# Design review: a minibinder for a Burkholderiales TNase-like protein

Target, a TNase-like domain-containing protein from Burkholderiales: MIEAALLCLVVGISDGDTIKVRCADQPQKVIRLAEIDAPEKAQAFGQRSKEMLSTLCFKKQAEIRPSTRDRYGRTVARVICTGTDANAAMVRSGMAWAYTRYLTDPKIQAMEIVAHRERLGLWADANPVPPWEWRKSHSKRS

Starting design, 68 residues: ESIFERILKRLYEIYLKASEKKEDPDKMSLKDFLIVYEYSLEKVKKAKSVKEARKLAKEFYKIFLSFL

The two are predicted to dock like this:
Amino acid sequence: MIEAALLCLVVGISDGDTIKVRCADQPQKVIRLAEIDAPEKAQAFGQRSKEMLSTLCFKKQAEIRPSTRDRYGRTVARVICTGTDANAAMVRSGMAWAYTRYLTDPKIQAMEIVAHRERLGLWADANPVPPWEWRKSHSKRS
Amino acid sequence: ESIFERILKRLYEIYLKASEKKEDPDKMSLKDFLIVYEYSLEKVKKAKSVKEARKLAKEFYKIFLSFL
């Protein structure tokens, strides 16, 4: 199912780390941006994060560089929207976190350092809560 | 001056020369490189042990190599 690099049209933005694309004549598919984790929709900066990714990618051609599939079957990929590395740009703007548990790209780590030092986006908050911690406190079992 | 500091200074000089010919929009800007560079020195200097300092140095070295 996962293919080599593909050129696709971005036809939807679900949140700050998830897009929908249409590649040639194929059905739409969901792409999860690799190595980043964006605030949830209900979380602080969730809507701003979605809007940033929309500005970068919506209705634009994107190069999809797949790396794996997640446990939900989504394609996990690096996404280049008209020459802009969306994964890195989301972190550089302070609209997503670097996902350090499985991070393999030191450039994304560097972008988070810069965003933090310049207090961009979510880093303007004195005590930002990462999405993986936010999800624990908003578990469905509560 | 530690070996780590000498290596970082060398990488910084190489990056300055490379940045004069930047055409790749995905490359880290010189400003961003300097922010990360200063951060790395601060973190290594504040390390609690030689072992921690060496671990941090290795991690930052990988970051800087990715931009060369």

The site is mostly helical. Target P106, A110, M111, I113 and V114 form a nonpolar patch bordered by R92, K107, Q109, R117 and E118, with loop residue D85 nearby. The binder meets it with helices 2 and 3 and the loop before helix 2. All structures and binding effects here are model predictions, and experiments might show otherwise.

Substitutions are always in the binder, and residues numbered above 68 are always the target's. Each variant is compared with the working design, the best so far.

## 1. I63→V and S66→M

In helix 3, I63 rests against target P106 and Q109, and S66 against P106. The pair is predicted to weaken binding. M66 adds K107, but V63 loses Q109, perhaps because valine is a carbon short.

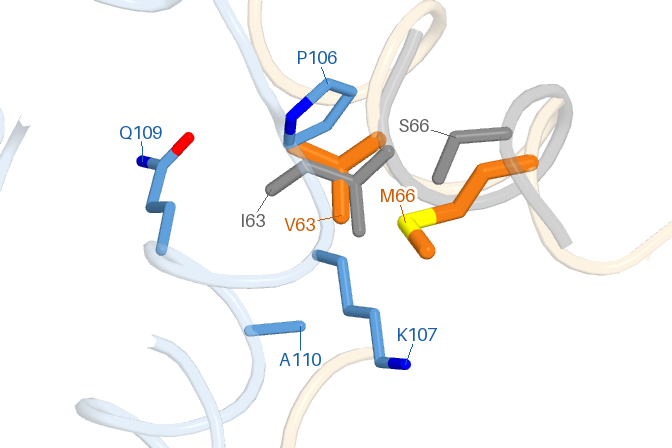
I63→V and S66→M near target P106, K107 and Q109, with old side chains gray, new ones orange and target residues blue. The close-ups each come from a single predicted structure, whose polar contacts are dashed; the description keeps to bonds found in a majority of the models.

## 2. D26→H and K62→W

Loop residue D26 grazes target D85, and K62 in helix 3 grazes P106. The predicted effect is neutral, so the working design stays. H26 hydrogen-bonds to R78 and D85 and touches K107, with no net benefit. W62 remains peripheral despite its size.

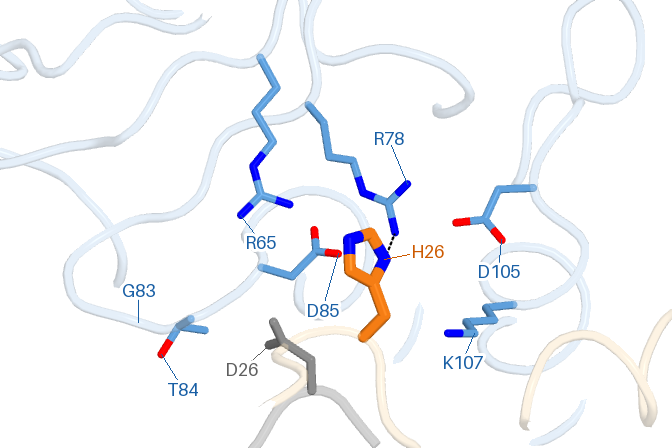
D26→H near target R78, D85 and K107.

## 3. K22→I and L30→A

Neither K22 in the loop nor L30 in helix 2 has a steady target contact. The variant is predicted to strengthen binding greatly and becomes the working design. The new residues also stay off the target, but M28 gains V114 and I63 gains A110. The binder may be settling differently onto the nonpolar patch, though neither substitution can be credited alone.

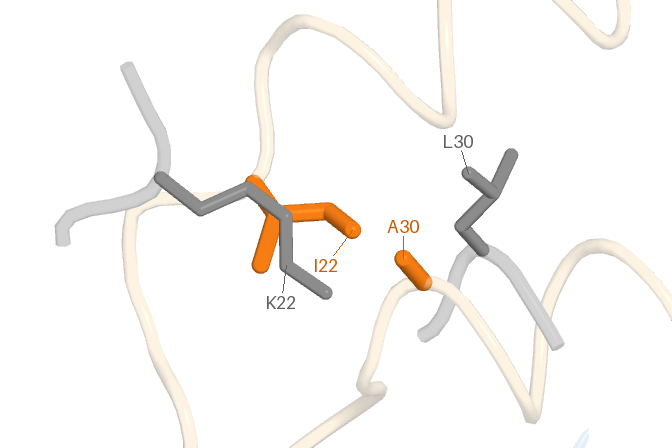
K22→I and L30→A, with the old binder laid onto the new pose and no target residue close enough to draw.

## 4. E42→D and F60→D

E42 in helix 2 forms a salt bridge with target R117, while F60 in helix 3 brushes I113. The predicted effect is strongly negative, and the binder can no longer be placed reliably. Replacing an aromatic ring with a charge may disturb helix 3, and aspartate is a poor helix former at either position.

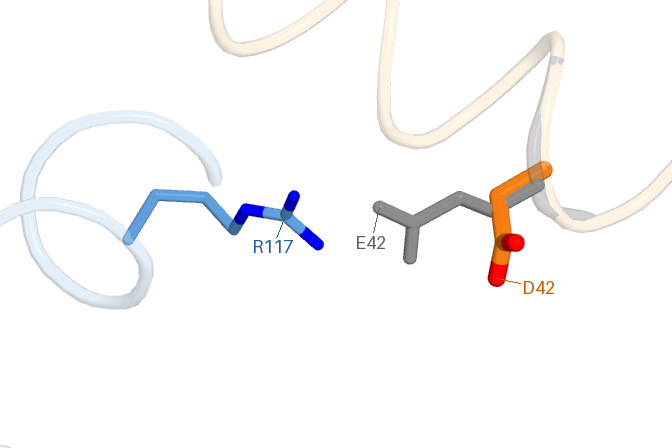
E42→D near target R117, with the variant laid onto the earlier design's pose.

## 5. K27→F and S66→L

Loop residue K27 lies against target M111, and S66 now touches both P106 and K107. Together the substitutions are predicted to be very damaging. F27 makes no lasting contact, while L66 keeps serine's partners. M28 loses V114, and both I63 and F67 lose A110, suggesting that the added bulk shifts the binder off the patch.

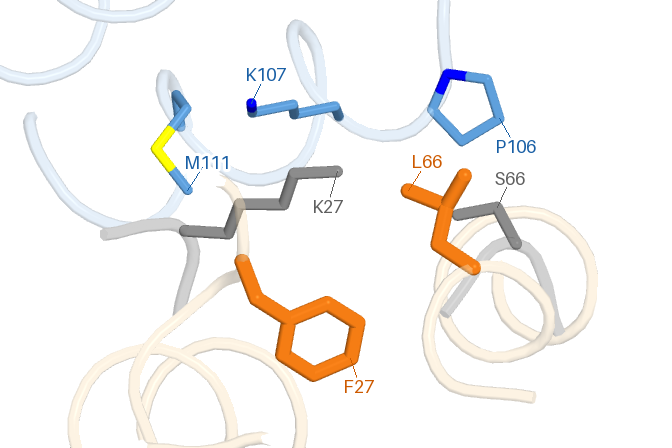
K27→F and S66→L near target P106, K107 and M111.

## 6. E42→R and A57→G

E42 pairs with target R117, and A57 in helix 3 makes no regular target contact. This variant is predicted to be advantageous and is carried forward. Neither new residue engages the target, so the contacts do not explain the gain. The salt bridge appears dispensable, which makes F60→D the likelier problem in variant 4.

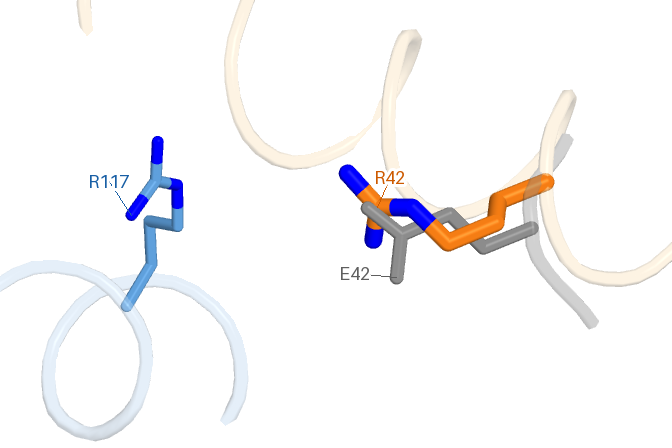
E42→R near target R117.

## 7. F60→M and I63→T

F60 skims target I113, while I63 spans P106, Q109 and A110. Binding is predicted to weaken sharply. M60 leaves the target and T63 keeps only P106. D26 gains T84 and a hydrogen bond to the D85 backbone, but M28 loses V114 and S66 loses K107. Small, polar threonine probably covers the patch poorly, and the ring at 60 may also be missed.

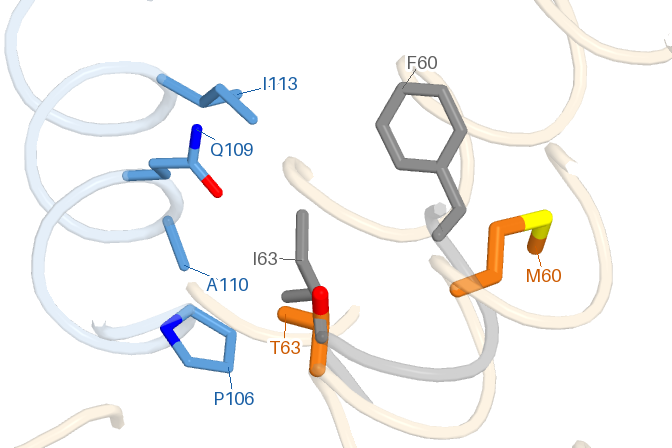
F60→M and I63→T near target P106, Q109, A110 and I113.

## 8. M28→F and E59→M

Loop residue M28 covers target M111 and V114, while E59 in helix 3 has no steady partner. The pair is predicted to be tolerated, without gain, and is not kept. F28 retains both contacts and adds A110, and M59 just reaches Q109. This part of the patch seems to have room for a ring.

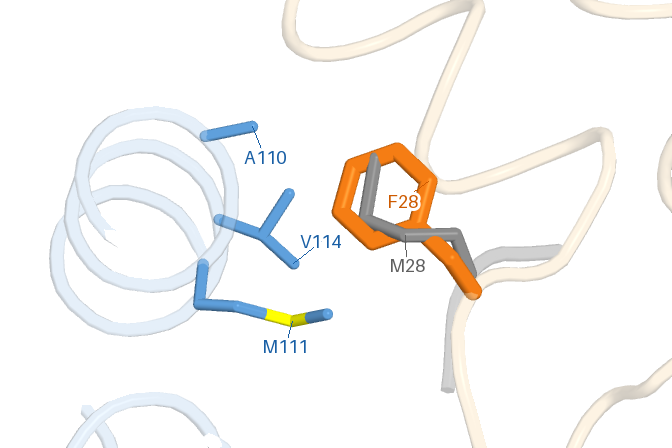
M28→F near target A110, M111 and V114.

## 9. K31→I and D32→I

In helix 2, K31 no longer makes its starting salt bridge with target E118. D32 forms one with R92, touches V114 and sits near the like-charged E118. The predicted effect is severely negative, leaving no dependable pose. Isoleucine cannot pair with R92, a plausible cause, although the binder also loses a charge at 31.

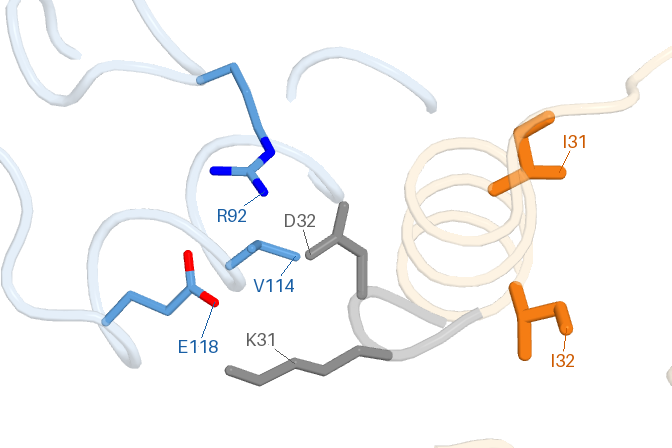
K31→I and D32→I near target R92, V114 and E118, with the variant laid onto the earlier design's pose.

## 10. M28→L and Y39→I

M28 contacts target M111 and V114, and Y39 in helix 2 leans on I113. The variant is predicted to weaken binding substantially. L28 trades V114 for A110, and F67 loses K107. I39 adds R117 and D26 gains T84 and D85, but these edge contacts may be poor replacements for coverage of V114 or for tyrosine's broad ring.

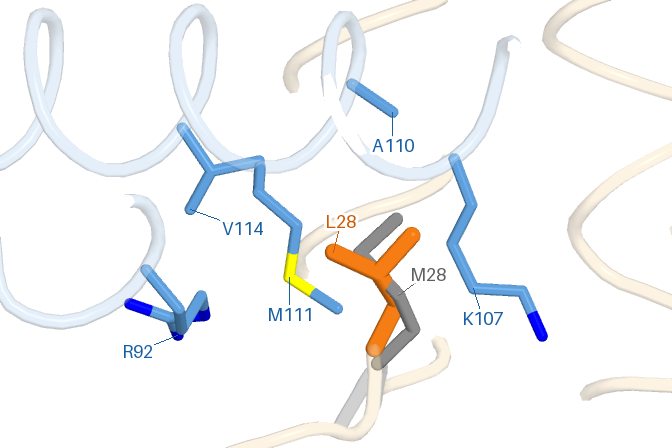
M28→L near target A110, M111 and V114.

## 11. V36→F and S66→M

V36 in helix 2 sits against target A110 and I113, and S66 against P106 and K107. These substitutions are predicted to be highly damaging, and the binder's placement becomes uncertain. A ring may not fit in valine's central spot. Methionine at 66, also present in variant 1, could contribute.

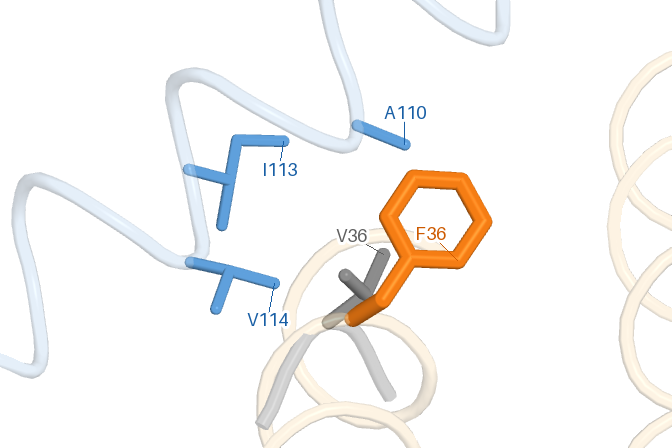
V36→F near target A110, I113 and V114.

## 12. M28→F and F67→Y

M28 lies over target M111 and V114, and F67 in helix 3 over K107 and A110. Predicted binding is essentially unchanged, so neither substitution is adopted. F28 again adds A110, while Y67 loses it and E59 picks up Q109. The gains and the loss may balance.

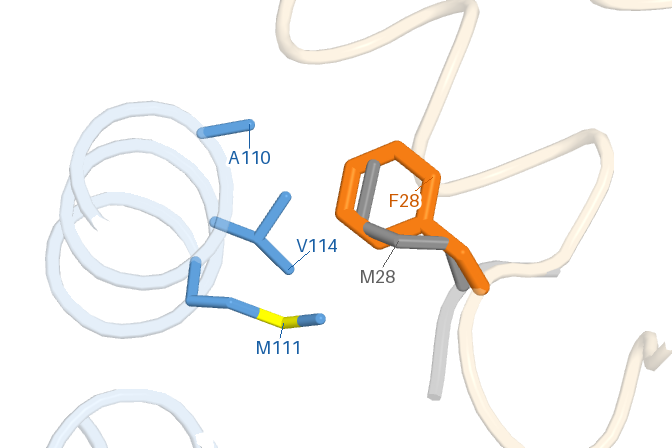
M28→F near target A110, M111 and V114.

## 13. F4→Q and K27→L

F4 in helix 1 is off the interface, and K27 now only brushes target D85, R92 and M111. The variant is predicted to be tolerated but no better, and the working design stands. Q4 stays off the target. L27 nestles against A89, R92 and M111, with a backbone hydrogen bond to R92. Extra loop contacts again seem to add little.

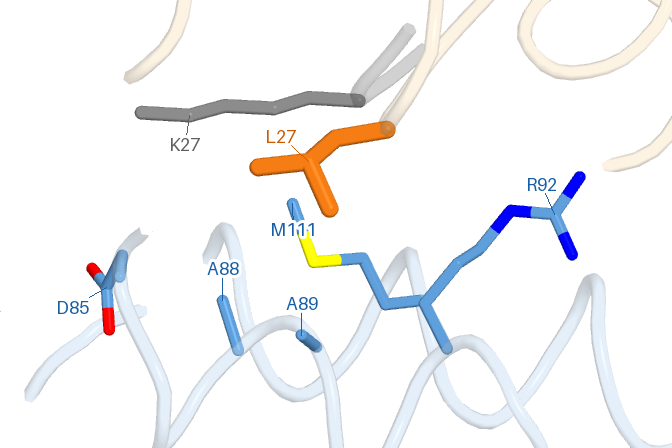
K27→L near target A89, R92 and M111.

## 14. D32→E and F67→Y

D32 pairs with target R92 and touches V114, while F67 contacts K107 and A110. The predicted effect is strongly negative. E32 keeps both partners and avoids the close approach to E118, yet Y67 loses A110, M28 loses V114 and S66 loses K107. Since variant 12 accommodates Y67, albeit alongside F28, suspicion falls on glutamate, whose extra length may displace the binder.

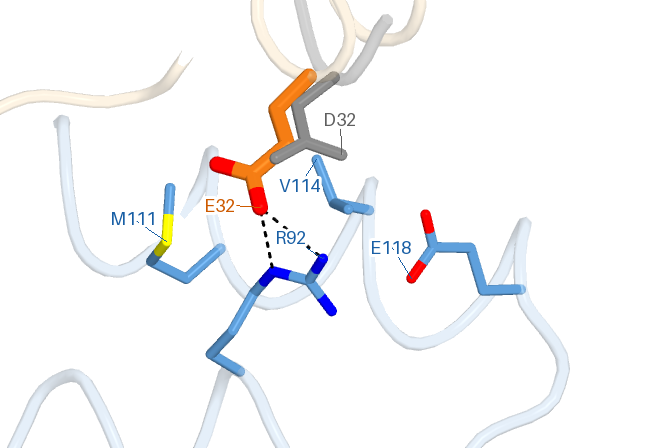
D32→E near target R92, V114 and E118.

## 15. D32→N and F67→L

D32 supplies the charge opposite target R92, and F67 the ring against K107 and A110. Binding is predicted to weaken drastically, with no trustworthy pose. Asparagine keeps aspartate's size but cannot form the salt bridge, and leucine offers less surface than phenylalanine. Either could be responsible.

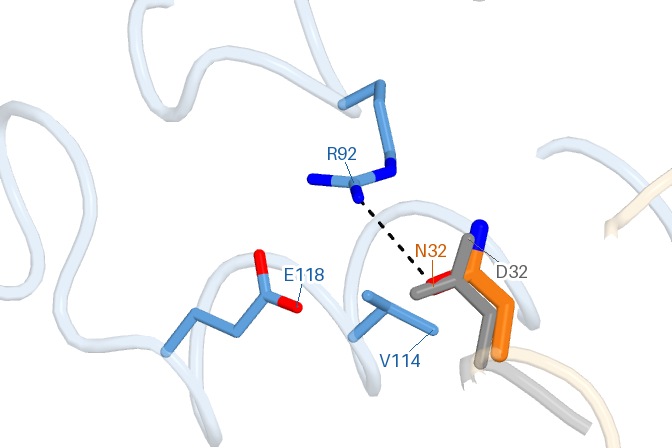
D32→N near target R92, V114 and E118.

## 16. D32→Q and Y39→W

D32 bridges to target R92 beside V114, and Y39 rests on I113. The combination is predicted to be very damaging, and the binding arrangement is unresolved. Glutamine is both longer than aspartate and uncharged, which fits the earlier losses at 32. Tryptophan may also crowd I113.

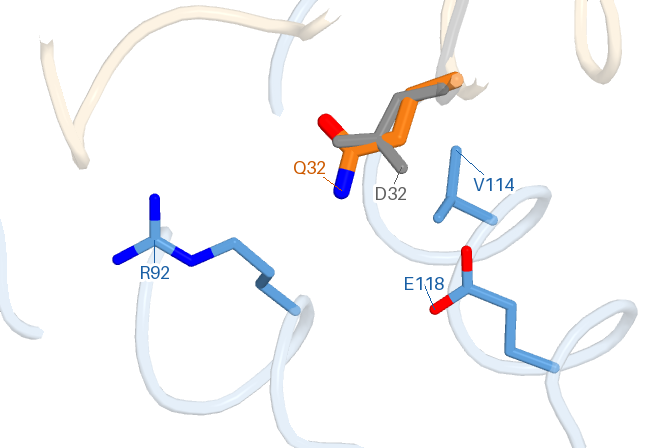
D32→Q near target R92, V114 and E118.

## 17. I63→L and S66→E

I63 touches target P106, Q109 and A110, and S66 touches P106 and K107. The predicted effect is a large loss, with no reliable placement. Glutamate could in principle pair with K107, but may be too large here. Leucine's different branching may also spoil the fit at 63.

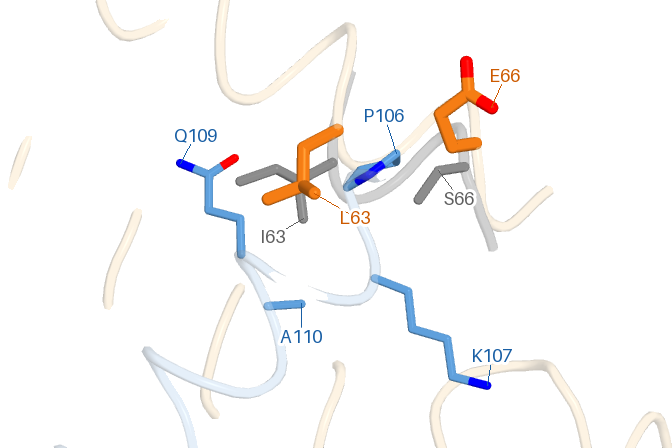
I63→L and S66→E near target P106, K107, Q109 and A110.

## The final design

The best design is variant 6, carrying K22→I, L30→A, E42→R and A57→G: ESIFERILKRLYEIYLKASEKIEDPDKMSAKDFLIVYEYSLRKVKKAKSVKEARKLGKEFYKIFLSFL

It is predicted to bind far better than the start, with a confidently modelled interface, although none of its four new residues steadily touches the target.

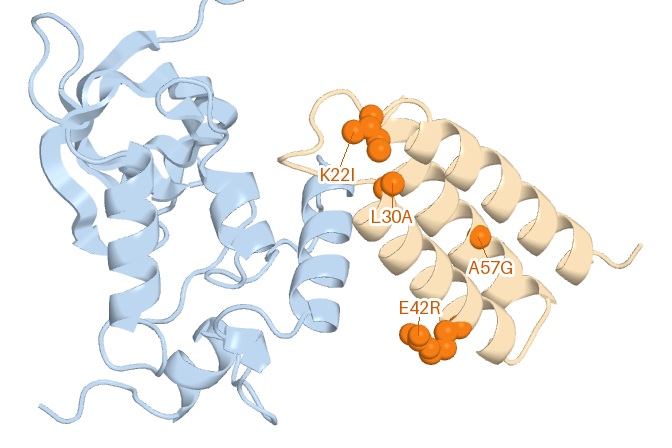
The final complex, with the target pale blue, the binder pale orange and side chains that differ from the start as orange spheres.

## What this target wants

The predictions favor close nonpolar coverage of the patch from target P106 to V114. Binder I63 spans P106, Q109 and A110, compact V36 meets A110 and I113, and Y39 covers I113. I35, never varied, lies against V114, R117 and E118. Position 28 suits methionine or phenylalanine, which both reach M111 and V114. Position 67 suits an aromatic ring beside K107, and K62 adds a contact with P106.

They also favor a short acid at 32, facing target R92, and a small residue at 66. Every variant that replaces D32, F60 or I63, or enlarges V36 or S66, is predicted to weaken binding. These changes are best avoided, though paired substitutions leave individual blame uncertain. Salt bridges to R117 and E118 appear unnecessary, and extra loop contacts bring no predicted benefit. Positions off the interface are worth exploring, since the largest predicted gain comes from there.